# Replacing residues in an antibody Fv against HipA

The target is Protein HipA.

Target sequence: MNMPNELNTRSERVVEEIRAEMARQQITVDALSEQSGIPISTLRRSVKGHRPFTINELFVITRLLDTTVVKIIQRTEDRLAA

Starting Fv, numbered sequentially along each chain (H: heavy, L: light; target residues take no prefix): VH: QVQLQESGPGLVKPSETLSLTCTVSGGSINNSDYNWGWIRQPPGKGLEWIGSITSEGKTFYNPSLKSRVTISVDTSKNQFSLKMNSMTAADTAVYYCAREEIKLLEDLGGMYVNHIDYWGQGTLVTVSS VL: QSALTQPPSVSGAPGQRVAISCTGSSADIDPGEFVHWYQQLPRTAPKLLIYGNSVRASGVPDRFSGSQSGTSASLVITGLQPEDEADYFCQSLASNPRSQVFGTGTKVTVL

Here is the predicted structure of the unmutated complex.
């Protein structure tokens, strides 16, 4: 049964894509915390993959990154297919 | 190998607009792994970031310059450009174009960085009456 | 006019060790952001030396190393060579507004 392993892998890849977009958009964790209202310690844990993003957090963060949850998921799927 | 080449006038009169173009060869400008930047260096002085543009056209500017700077991309020519209005003698500098790599750090838990991996040769722009 | 603070110059004899500090002033550098280093040989364009605090760019000798702690970073050159005589600049990311910030630059002189 590989279900838990696949879930962790895909979740990690989504977070990696968020990190890539943060680098592309030149936004720091501090700035993202301030603009999103997510506490800095909570956001740092999620960006490092130690705490999952909630769905609501993903919608807020992707809007601040001038993108969408759909685009982030699509880039994640495209990277996994390669 | 990717190469960046600045082109434009070497002499600009005070109050006029500087227009520079960077031609990218050996790689496509339309690639989300890269942003494209302009940096300047007054003679004998340090480096100053002017601004950057993503492959999708989003721009970021140095706050001290933002009111007079426009950066644009032309994917059909594989070029990106800098326009800087209201030039003064203080703007005399070598102007560099640069490729900014969005890079995965393999040993740091999948963290990403944005750094300059290639610089153009630079072009001196002198602002003089 | 944000800038990362570096010493204006450092010097050493061939074979010696020099270190270059890079520190954020005020709110110029975000804690936990990565620092990159560029080498500029006389009358040439800068080249990438180290990125992500400590990762050497392709072709950079092992005698160059980088580290970061808090809002401060360090570039160390061991076994100093005459060809290392250059200007060195750090770079990082400022939070607000989103901007790239270079260090003030350090001239390394080989005695």
């Amino acid at each position: 049964m590989n279900m838990p392993n696949e879930l962790n892998t895909r979740s990690e890849r989504v977070v990696e894509e968020i990190r890539a977009e943060m680098a592309r958009q030149q936004i720091t964790v501090d700035a993202l915390s301030e603009q999103s209202g997510i506490p800095i310690s909570t956001l740092r844990r999620s960006v490092k993959g130690h705490r999952p993003f909630t769905i609501n957090e993903l919608f807020v963060i992707t809007r601040l990154l001038d993108t969408t949850v759909v685009k982030i998921i699509q880039r994640t799927e495209d990277r996994l297919a390669a | 190998q990717v190469q960046l080449q600045e082109s434009g006038p070497g002499l600009v009169k005070p109050s006029e607009t500087l227009s520079l173009t960077c031609t990218v060869s050996g790689g496509s400008i339309n690639n989300s792994d890269y942003n494209w930047g302009w940096i300047r260096q007054p003679p004998g002085k340090g480096l100053e970031w002017i601004g950057s543009i993503t492959s999708e056209g989003k721009t970021f500017y140095n706050p001290s310059l933002k009111s007079r700077v426009t950066i644009s991309v032309d994917t059909s020519k594989n070029q990106f450009s800098l326009k800087m209005n209201s030039m003064t003698a203080a703007d005399t500098a070598v102007y560099y174009c640069a490729r900014e790599e969005i890079k995965l750090l393999e040993d740091l838990g999948g963290m990403y960085v944005n750094h300059i991996d290639y610089w153009g040769q630079g072009t001196l722009v002198t602002v003089s009456s | 006019q944000s800038a990362l603070t570096q010493p204006p110059s450092v010097s050493g004899a061939p074979g010696q060790r020099v270190a270059i500090s890079c520190t954020g002033s005020s709110a110029d550098i975000d804690p936990g952001e990565f620092v990159h280093w560029y080498q500029q040989l006389p009358r040439t364009a800068p080249k990438l030396l180290i990125y992500g605090n400590s990762v050497r760019a392709s072709g950079v000798p092992d005698r160059f190393s980088g580290s970061q702690s808090g809002t401060s970073a360090s570039l160390v050159i061991t076994g100093l060579q005459p060809e290392d005589e250059a200007d060195y600049f750090c770079q990082s990311l400022a939070s607000n507004p989103r901007s790239q910030v270079f260090g003030t630059g350090t001239k390394v002189t080989v005695l």

Every structure and binding effect here is a model's prediction, not an experimental finding.

## Round 1: H:Leu104Arg

Q: H:Leu104, in CDR-H3, has no lasting contact with the target. Would you keep or drop an arginine replacement?

A: Keep it; predicted binding improves, and this variant becomes the incumbent, the design to beat. The arginine forms a salt bridge with Glu16, so the gain probably comes from reaching a charge that leucine cannot pair with.

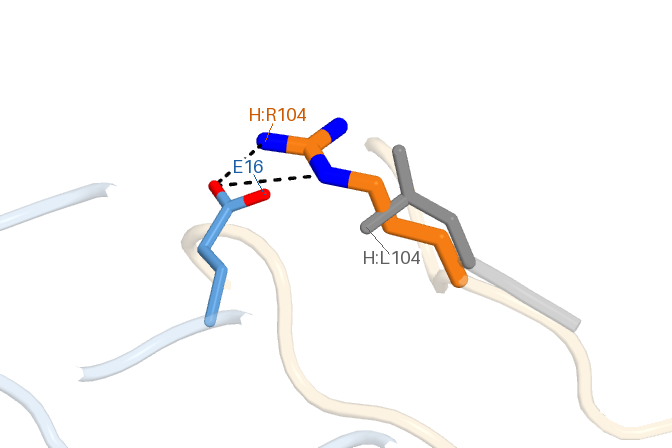
H:Leu104Arg beside Glu16, with the old side chain gray, the new one orange and the target blue. Only one of the repeated predictions is pictured each time, with dashes for its possible hydrogen bonds; the description keeps to bonds found in a majority of the models.

## Round 2: H:Asn35Met/H:Gly109Arg/H:Val113Ile

Q: H:Asn35 in CDR-H1 hydrogen-bonds to the Arg24 backbone. In CDR-H3, the H:Gly109 backbone bonds to Arg19, and H:Val113 grazes Ala23. Do methionine, arginine and isoleucine, respectively, improve complementarity?

A: No, predicted binding worsens sharply, and the incumbent stays. The variant cannot be placed reliably on the target, so there are no contacts to interpret. Methionine lacks asparagine's hydrogen-bonding amide, but any of the replacements could be responsible.

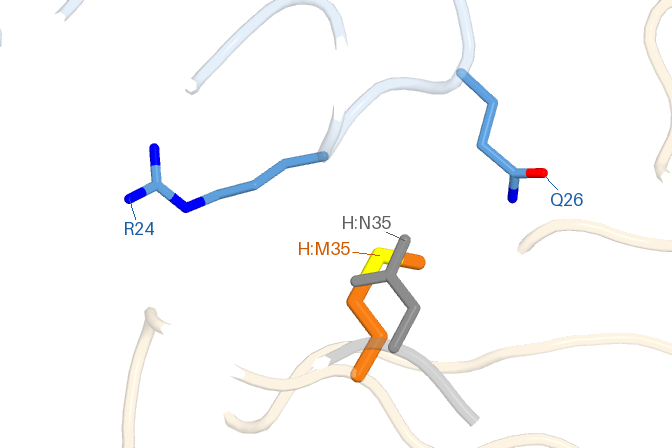
H:Asn35Met with the target's Arg24 and Gln26.

## Round 3: H:Ile102Asn/H:Met111Val/L:Arg98Thr

Q: In CDR-H3, H:Ile102 rests against Ala23 and Arg24, and H:Met111 against Arg19 and Val47. L:Arg98 in CDR-L3 bonds to the Gln25 backbone and lies along Gln26 and Ile27. How do these three replacements affect affinity?

A: Predicted affinity decreases greatly, so none is kept. H:Asn102 retains only the Arg24 packing, H:Val111 just brushes Arg19, and L:Thr98 skims Gln26 and Ala31. Neighboring contacts rearrange, with gains and losses. Reduced packing is a plausible cause, though this round cannot single out a position.

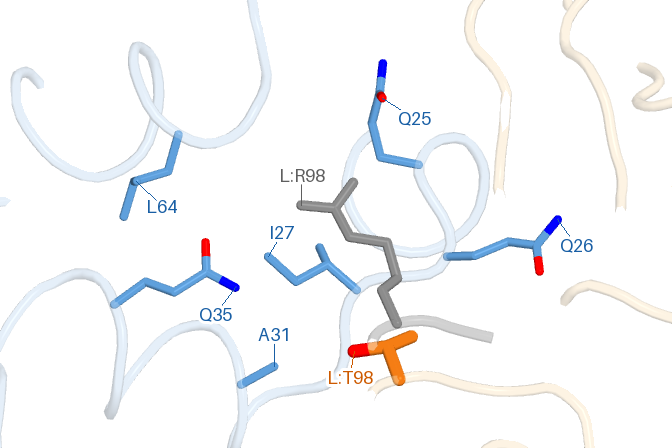
L:Arg98Thr with target residues including Gln25, Gln26, Ile27 and Ala31.

## Round 4: H:Ser52Gln

Q: H:Ser52 in CDR-H2 scarcely reaches Gln26. How would you rate the longer glutamine: helpful, harmful or neutral?

A: It hurts predicted binding and is dropped. The glutamine hydrogen-bonds to Gln26 and presses against it, but H:Phe60 loses its own packing there. The new polar contact seems a poor trade for the aromatic one.

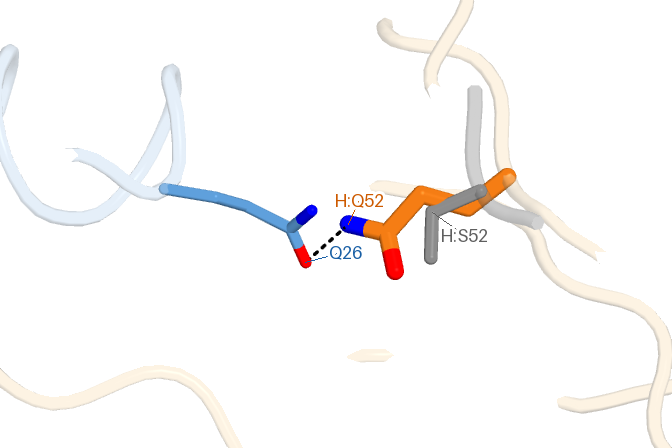
H:Ser52Gln with the target's Gln26.

## Round 5: L:Arg98Pro

Q: L:Arg98 bonds to the Gln25 backbone and leans on Gln26 and Ile27. Is the proline variant predicted to be the better binder?

A: No, it is predicted comparable, and the incumbent stands. Proline keeps only a faint touch on Gln26, suggesting that arginine's contacts bring little net benefit.

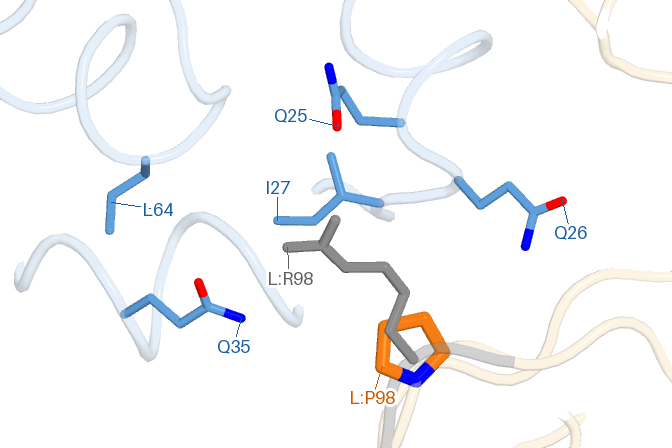
L:Arg98Pro with target residues including Gln25, Gln26 and Ile27.

## Round 6: L:Arg98Thr

Q: Now threonine alone replaces that arginine, which contacts Gln25, Gln26 and Ile27. Would you keep it or drop it?

A: Either way; predicted binding hardly shifts, and arginine stays. Threonine grazes Gln26, and L:Gln100 stops packing there. The loss in round 3 therefore probably stems from its heavy-chain replacements or from the combination.

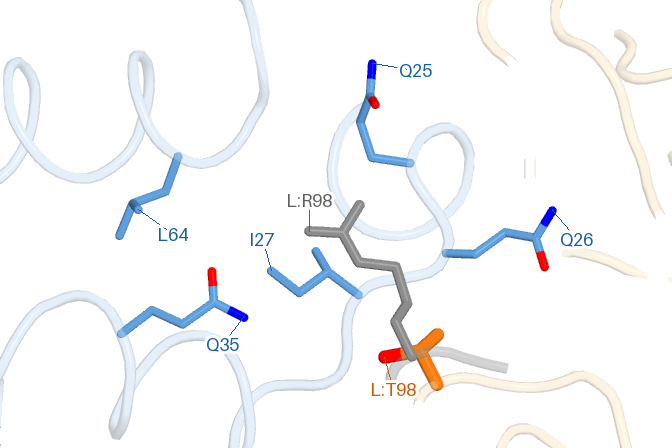
L:Arg98Thr with target residues including Gln25, Gln26 and Ile27.

## Round 7: H:Asn114Arg

Q: H:Asn114 in CDR-H3 hydrogen-bonds to the Ala23 backbone. Does arginine improve complementarity here?

A: No, modelled binding worsens, so asparagine remains. Arginine preserves the bond and adds packing against Ala23 and Gln26, so the contacts do not explain the loss. Its bulk or charge may be costly to accommodate.

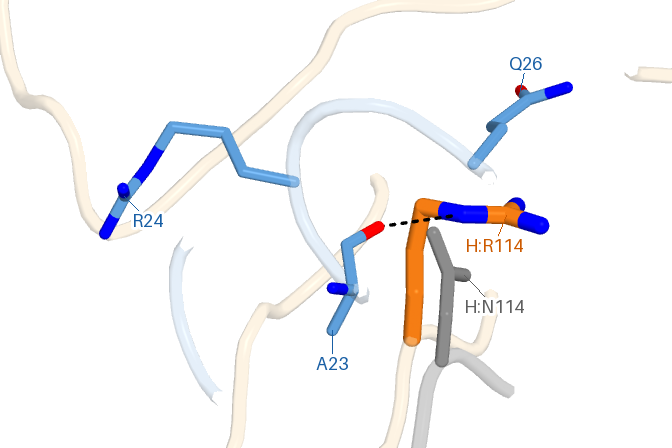
H:Asn114Arg with the target's Ala23, Arg24 and Gln26.

## Round 8: H:Ser32Arg

Q: H:Ser32 in CDR-H1 bonds through its backbone to Arg24. What does an arginine here do to affinity?

A: Predicted affinity increases, giving a new incumbent. The backbone bond survives, while the side chain lies against Arg24 and forms a salt bridge with Glu21. These additions apparently outweigh repulsion from nearby Arg24 and Arg75.

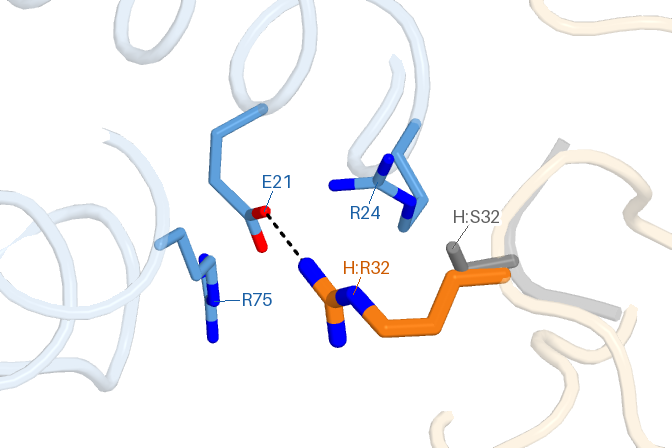
H:Ser32Arg with the target's Glu21, Arg24 and Arg75.

## Round 9: H:Gly109Leu

Q: H:Gly109 makes a backbone hydrogen bond to Arg19. Does leucine help, hurt or leave things level?

A: It is predicted neutral and is not adopted. The backbone bond persists, and the added side chain appears to find no partner.

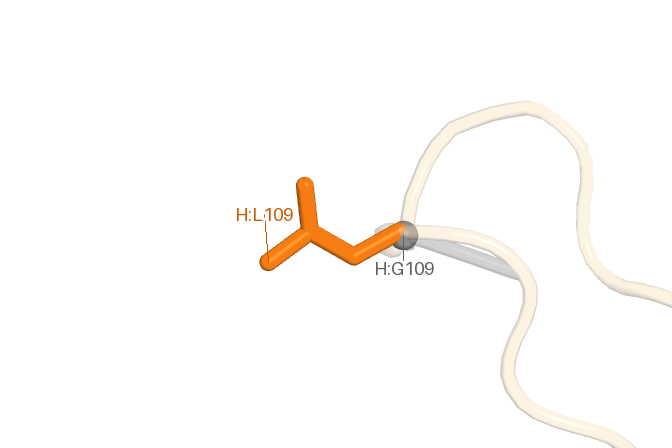
H:Gly109Leu, with no target residue near enough to draw.

## Round 10: H:Asn114Ser

Q: Return to H:Asn114 and its bond to the Ala23 backbone. Is the smaller serine predicted to make a better binder?

A: No, the prediction is comparable, and the incumbent holds. Serine gives up the bond and only brushes Ala23, while L:Arg98 loses its Gln26 packing. This position seems to tolerate a missing bond better than a large, charged side chain.

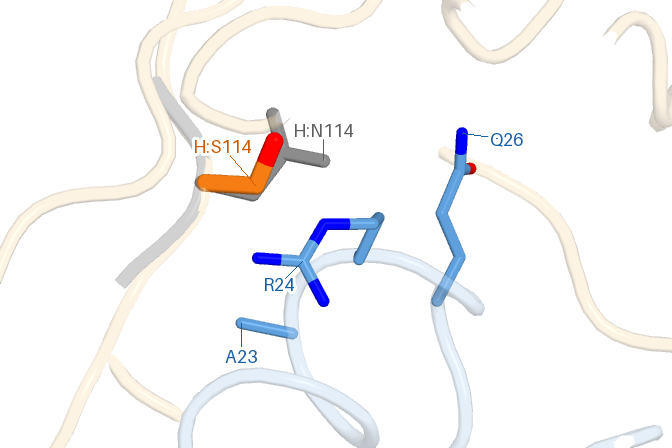
H:Asn114Ser with the target's Ala23, Arg24 and Gln26.

## Round 11: H:Asn35Glu/H:Tyr112Leu/L:Glu33Leu

Q: H:Asn35 bonds to the Arg24 backbone. H:Tyr112 in CDR-H3 covers Glu16, Arg19 and Ala20 and hydrogen-bonds to Arg79, while L:Glu33 in CDR-L1 rests on Thr28. Would you keep or drop this triple replacement?

A: Drop it; predicted binding suffers badly. No trustworthy arrangement of the complex emerges. Losing the tyrosine ring could matter, and H:Asn35 is again involved, as in round 2, but neither is tested alone.

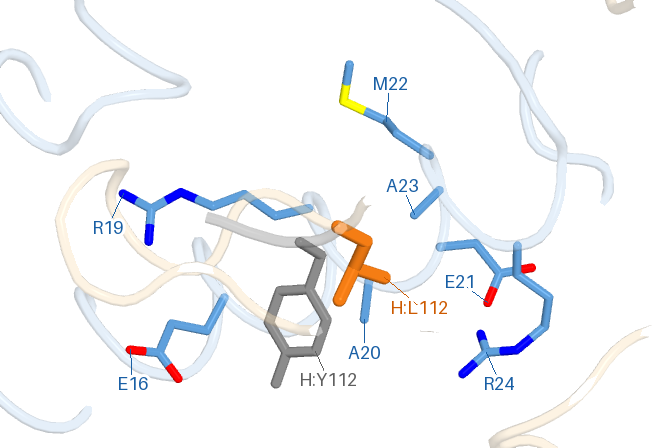
H:Tyr112Leu, laid onto the earlier design's pose, with target residues including Glu16, Arg19 and Ala20.

## Round 12: H:Gly109Glu

Q: H:Gly109 meets the positively charged Arg19 through its backbone. Does glutamate improve complementarity?

A: No, computed binding is essentially unchanged, and glycine stays. Glutamate keeps the backbone bond but forms no salt bridge. Elsewhere, L:Asp30 gains a bond to the backbone of the target's Asp30, without evident benefit.

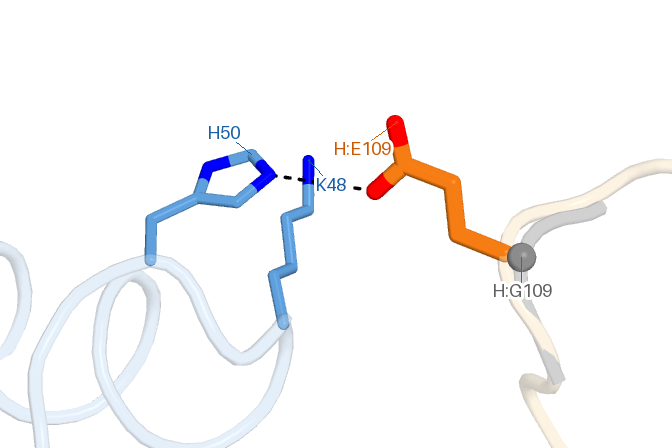
H:Gly109Glu with the target's Lys48 and His50.

## Round 13: H:Gly109Tyr

Q: The same glycine, bonded to Arg19, now becomes tyrosine. How would you evaluate the effect on affinity?

A: There is no discernible effect on predicted affinity, so the incumbent remains. The backbone bond holds and the ring settles against Lys48 and His50, while H:Met111 gains Val47 packing and H:Tyr112 a bond to Glu16. These extra contacts apparently add little, and no side chain tried here makes a clear difference.

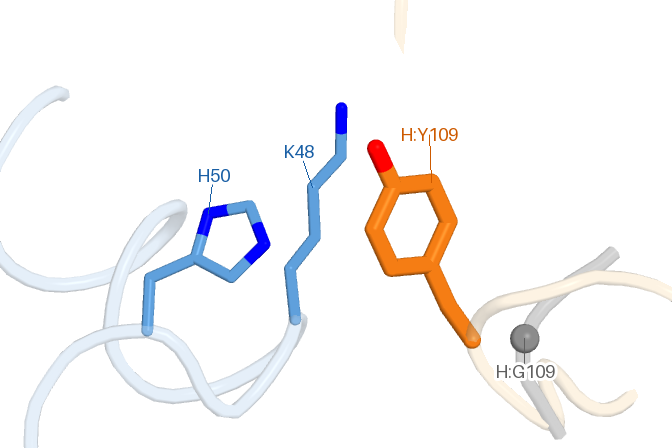
H:Gly109Tyr with the target's Lys48 and His50.

## Round 14: H:Leu108Tyr/H:His115Val/L:Pro31Ile

Q: H:Leu108 and H:His115 in CDR-H3 make no persistent target contact, and L:Pro31 in CDR-L1 only grazes Arg44. Are these replacements together helpful, harmful or neutral?

A: They help predicted binding, and all three enter the incumbent. H:Tyr108 brushes Lys48, and the other two have no stable contact. Elsewhere, H:Glu56 gains a salt bridge with Arg75, H:Met111 packs against Val47, and L:Asp30 no longer sits near the like-charged target Asp30. Against that, H:Gly109 and H:Asn114 lose their hydrogen bonds, and H:Arg104 nears Arg19. The benefit may be indirect, through loop positioning, and no single replacement can claim it.

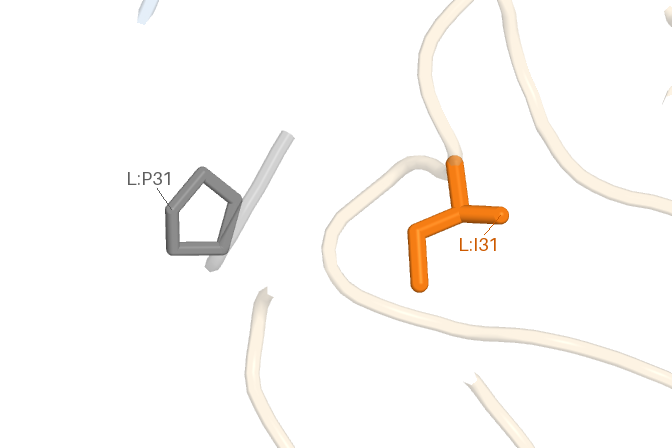
L:Pro31Ile, with the old binder laid onto the new pose and no target residue near enough to draw.

## Round 15: H:Arg32Ser/H:Arg104Glu/L:Ser99Ala

Q: H:Arg32 now lies against Arg24 and Arg75, its backbone still bonded to Arg24. H:Arg104 pairs with Glu16 near Arg19, and L:Ser99 in CDR-L3 skims Gln26. Is this triple variant predicted to bind better?

A: No, it is predicted worse and is discarded. H:Ser32 keeps only the backbone bond, H:Glu104 faces the like-charged Glu16, and L:Ala99 still skims Gln26. H:Asp33 gains a salt bridge with Arg79, while L:Asn96 loses its bond to Gln35. Removing the arginines is the likely cause, given rounds 1 and 8, though the effects cannot be separated.

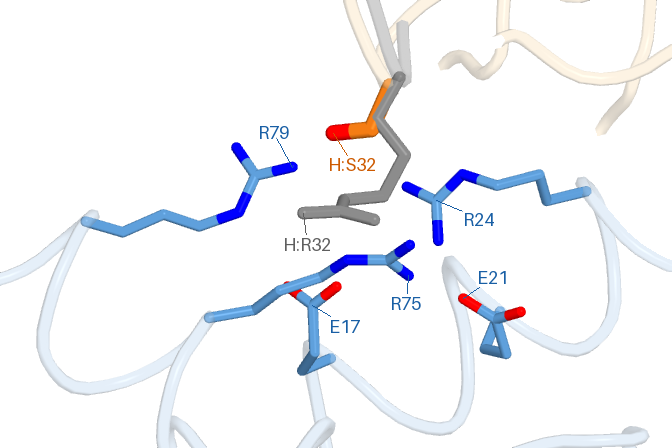
H:Arg32Ser with target residues including Glu21, Arg24 and Arg75.

## Round 16: L:Asn96Leu

Q: L:Asn96 in CDR-L3 hydrogen-bonds to Gln35. Would you keep or drop a leucine here?

A: Either way; expected binding is about the same, and asparagine stays. Leucine lightly touches Ala31, Glu34 and Gln35, and L:Arg98 loses a backbone bond to Gln26. Both lost bonds seem dispensable.

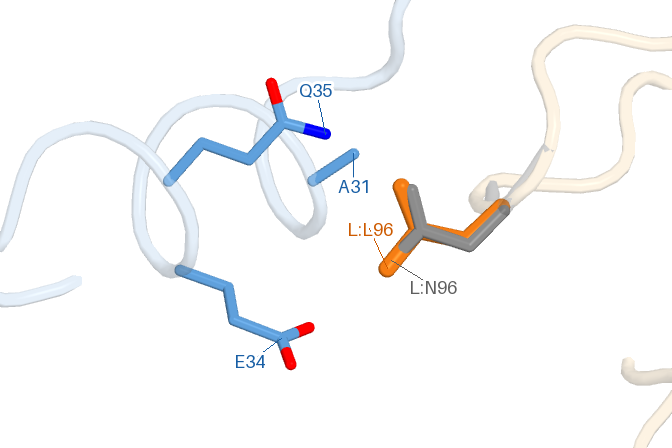
L:Asn96Leu with the target's Ala31, Glu34 and Gln35.

## The resulting design and what HipA wants

The best design is the round 14 variant, carrying H:Ser32Arg/H:Leu104Arg/H:Leu108Tyr/H:His115Val/L:Pro31Ile. It is predicted to bind far better than the start, with a confidently modelled interface.

Final sequence: VH: QVQLQESGPGLVKPSETLSLTCTVSGGSINNRDYNWGWIRQPPGKGLEWIGSITSEGKTFYNPSLKSRVTISVDTSKNQFSLKMNSMTAADTAVYYCAREEIKRLEDYGGMYVNVIDYWGQGTLVTVSS VL: QSALTQPPSVSGAPGQRVAISCTGSSADIDIGEFVHWYQQLPRTAPKLLIYGNSVRASGVPDRFSGSQSGTSASLVITGLQPEDEADYFCQSLASNPRSQVFGTGTKVTVL

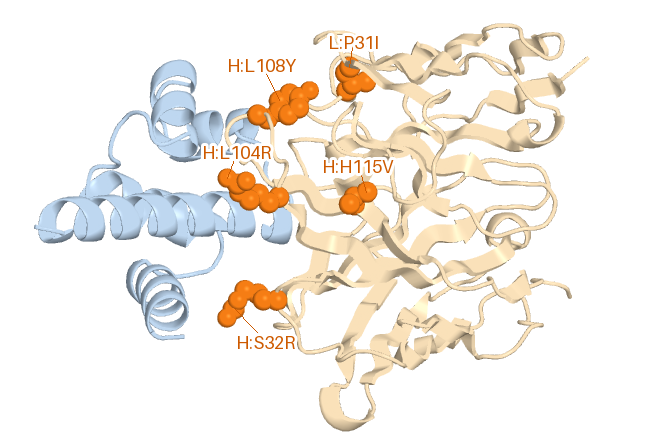
The whole final complex, with the target pale blue, the binder pale orange and side chains that differ from the start as orange spheres.

The predictions favor arginine at H:104, pairing with Glu16, and at H:32, where packing against Arg24 persists although the Glu21 salt bridge does not. They also favor H:Tyr108, H:Val115 and L:Ile31 as a set.

Less directly, they favor keeping hydrophobic H:Ile102 and H:Met111 and aromatic H:Tyr112 against the helix from Glu16 to Arg24, the amide of H:Asn35 at the Arg24 backbone, and the H:Phe60 ring against Gln26. In the final model, H:Glu56 and H:Lys58 add salt bridges to Arg75 and Asp66, and L:Leu93, L:Ser95 and L:Gln100 hold the loop around Gln26 and Thr28, though no replacement tests these.

H:109, L:96 and L:98 tolerate the single replacements tried, without gain. The predictions argue against an acid facing Glu16, arginine at H:114 and glutamine at H:52. The last two add contacts yet weaken modelled binding, so judge a new contact together with what it may crowd or displace.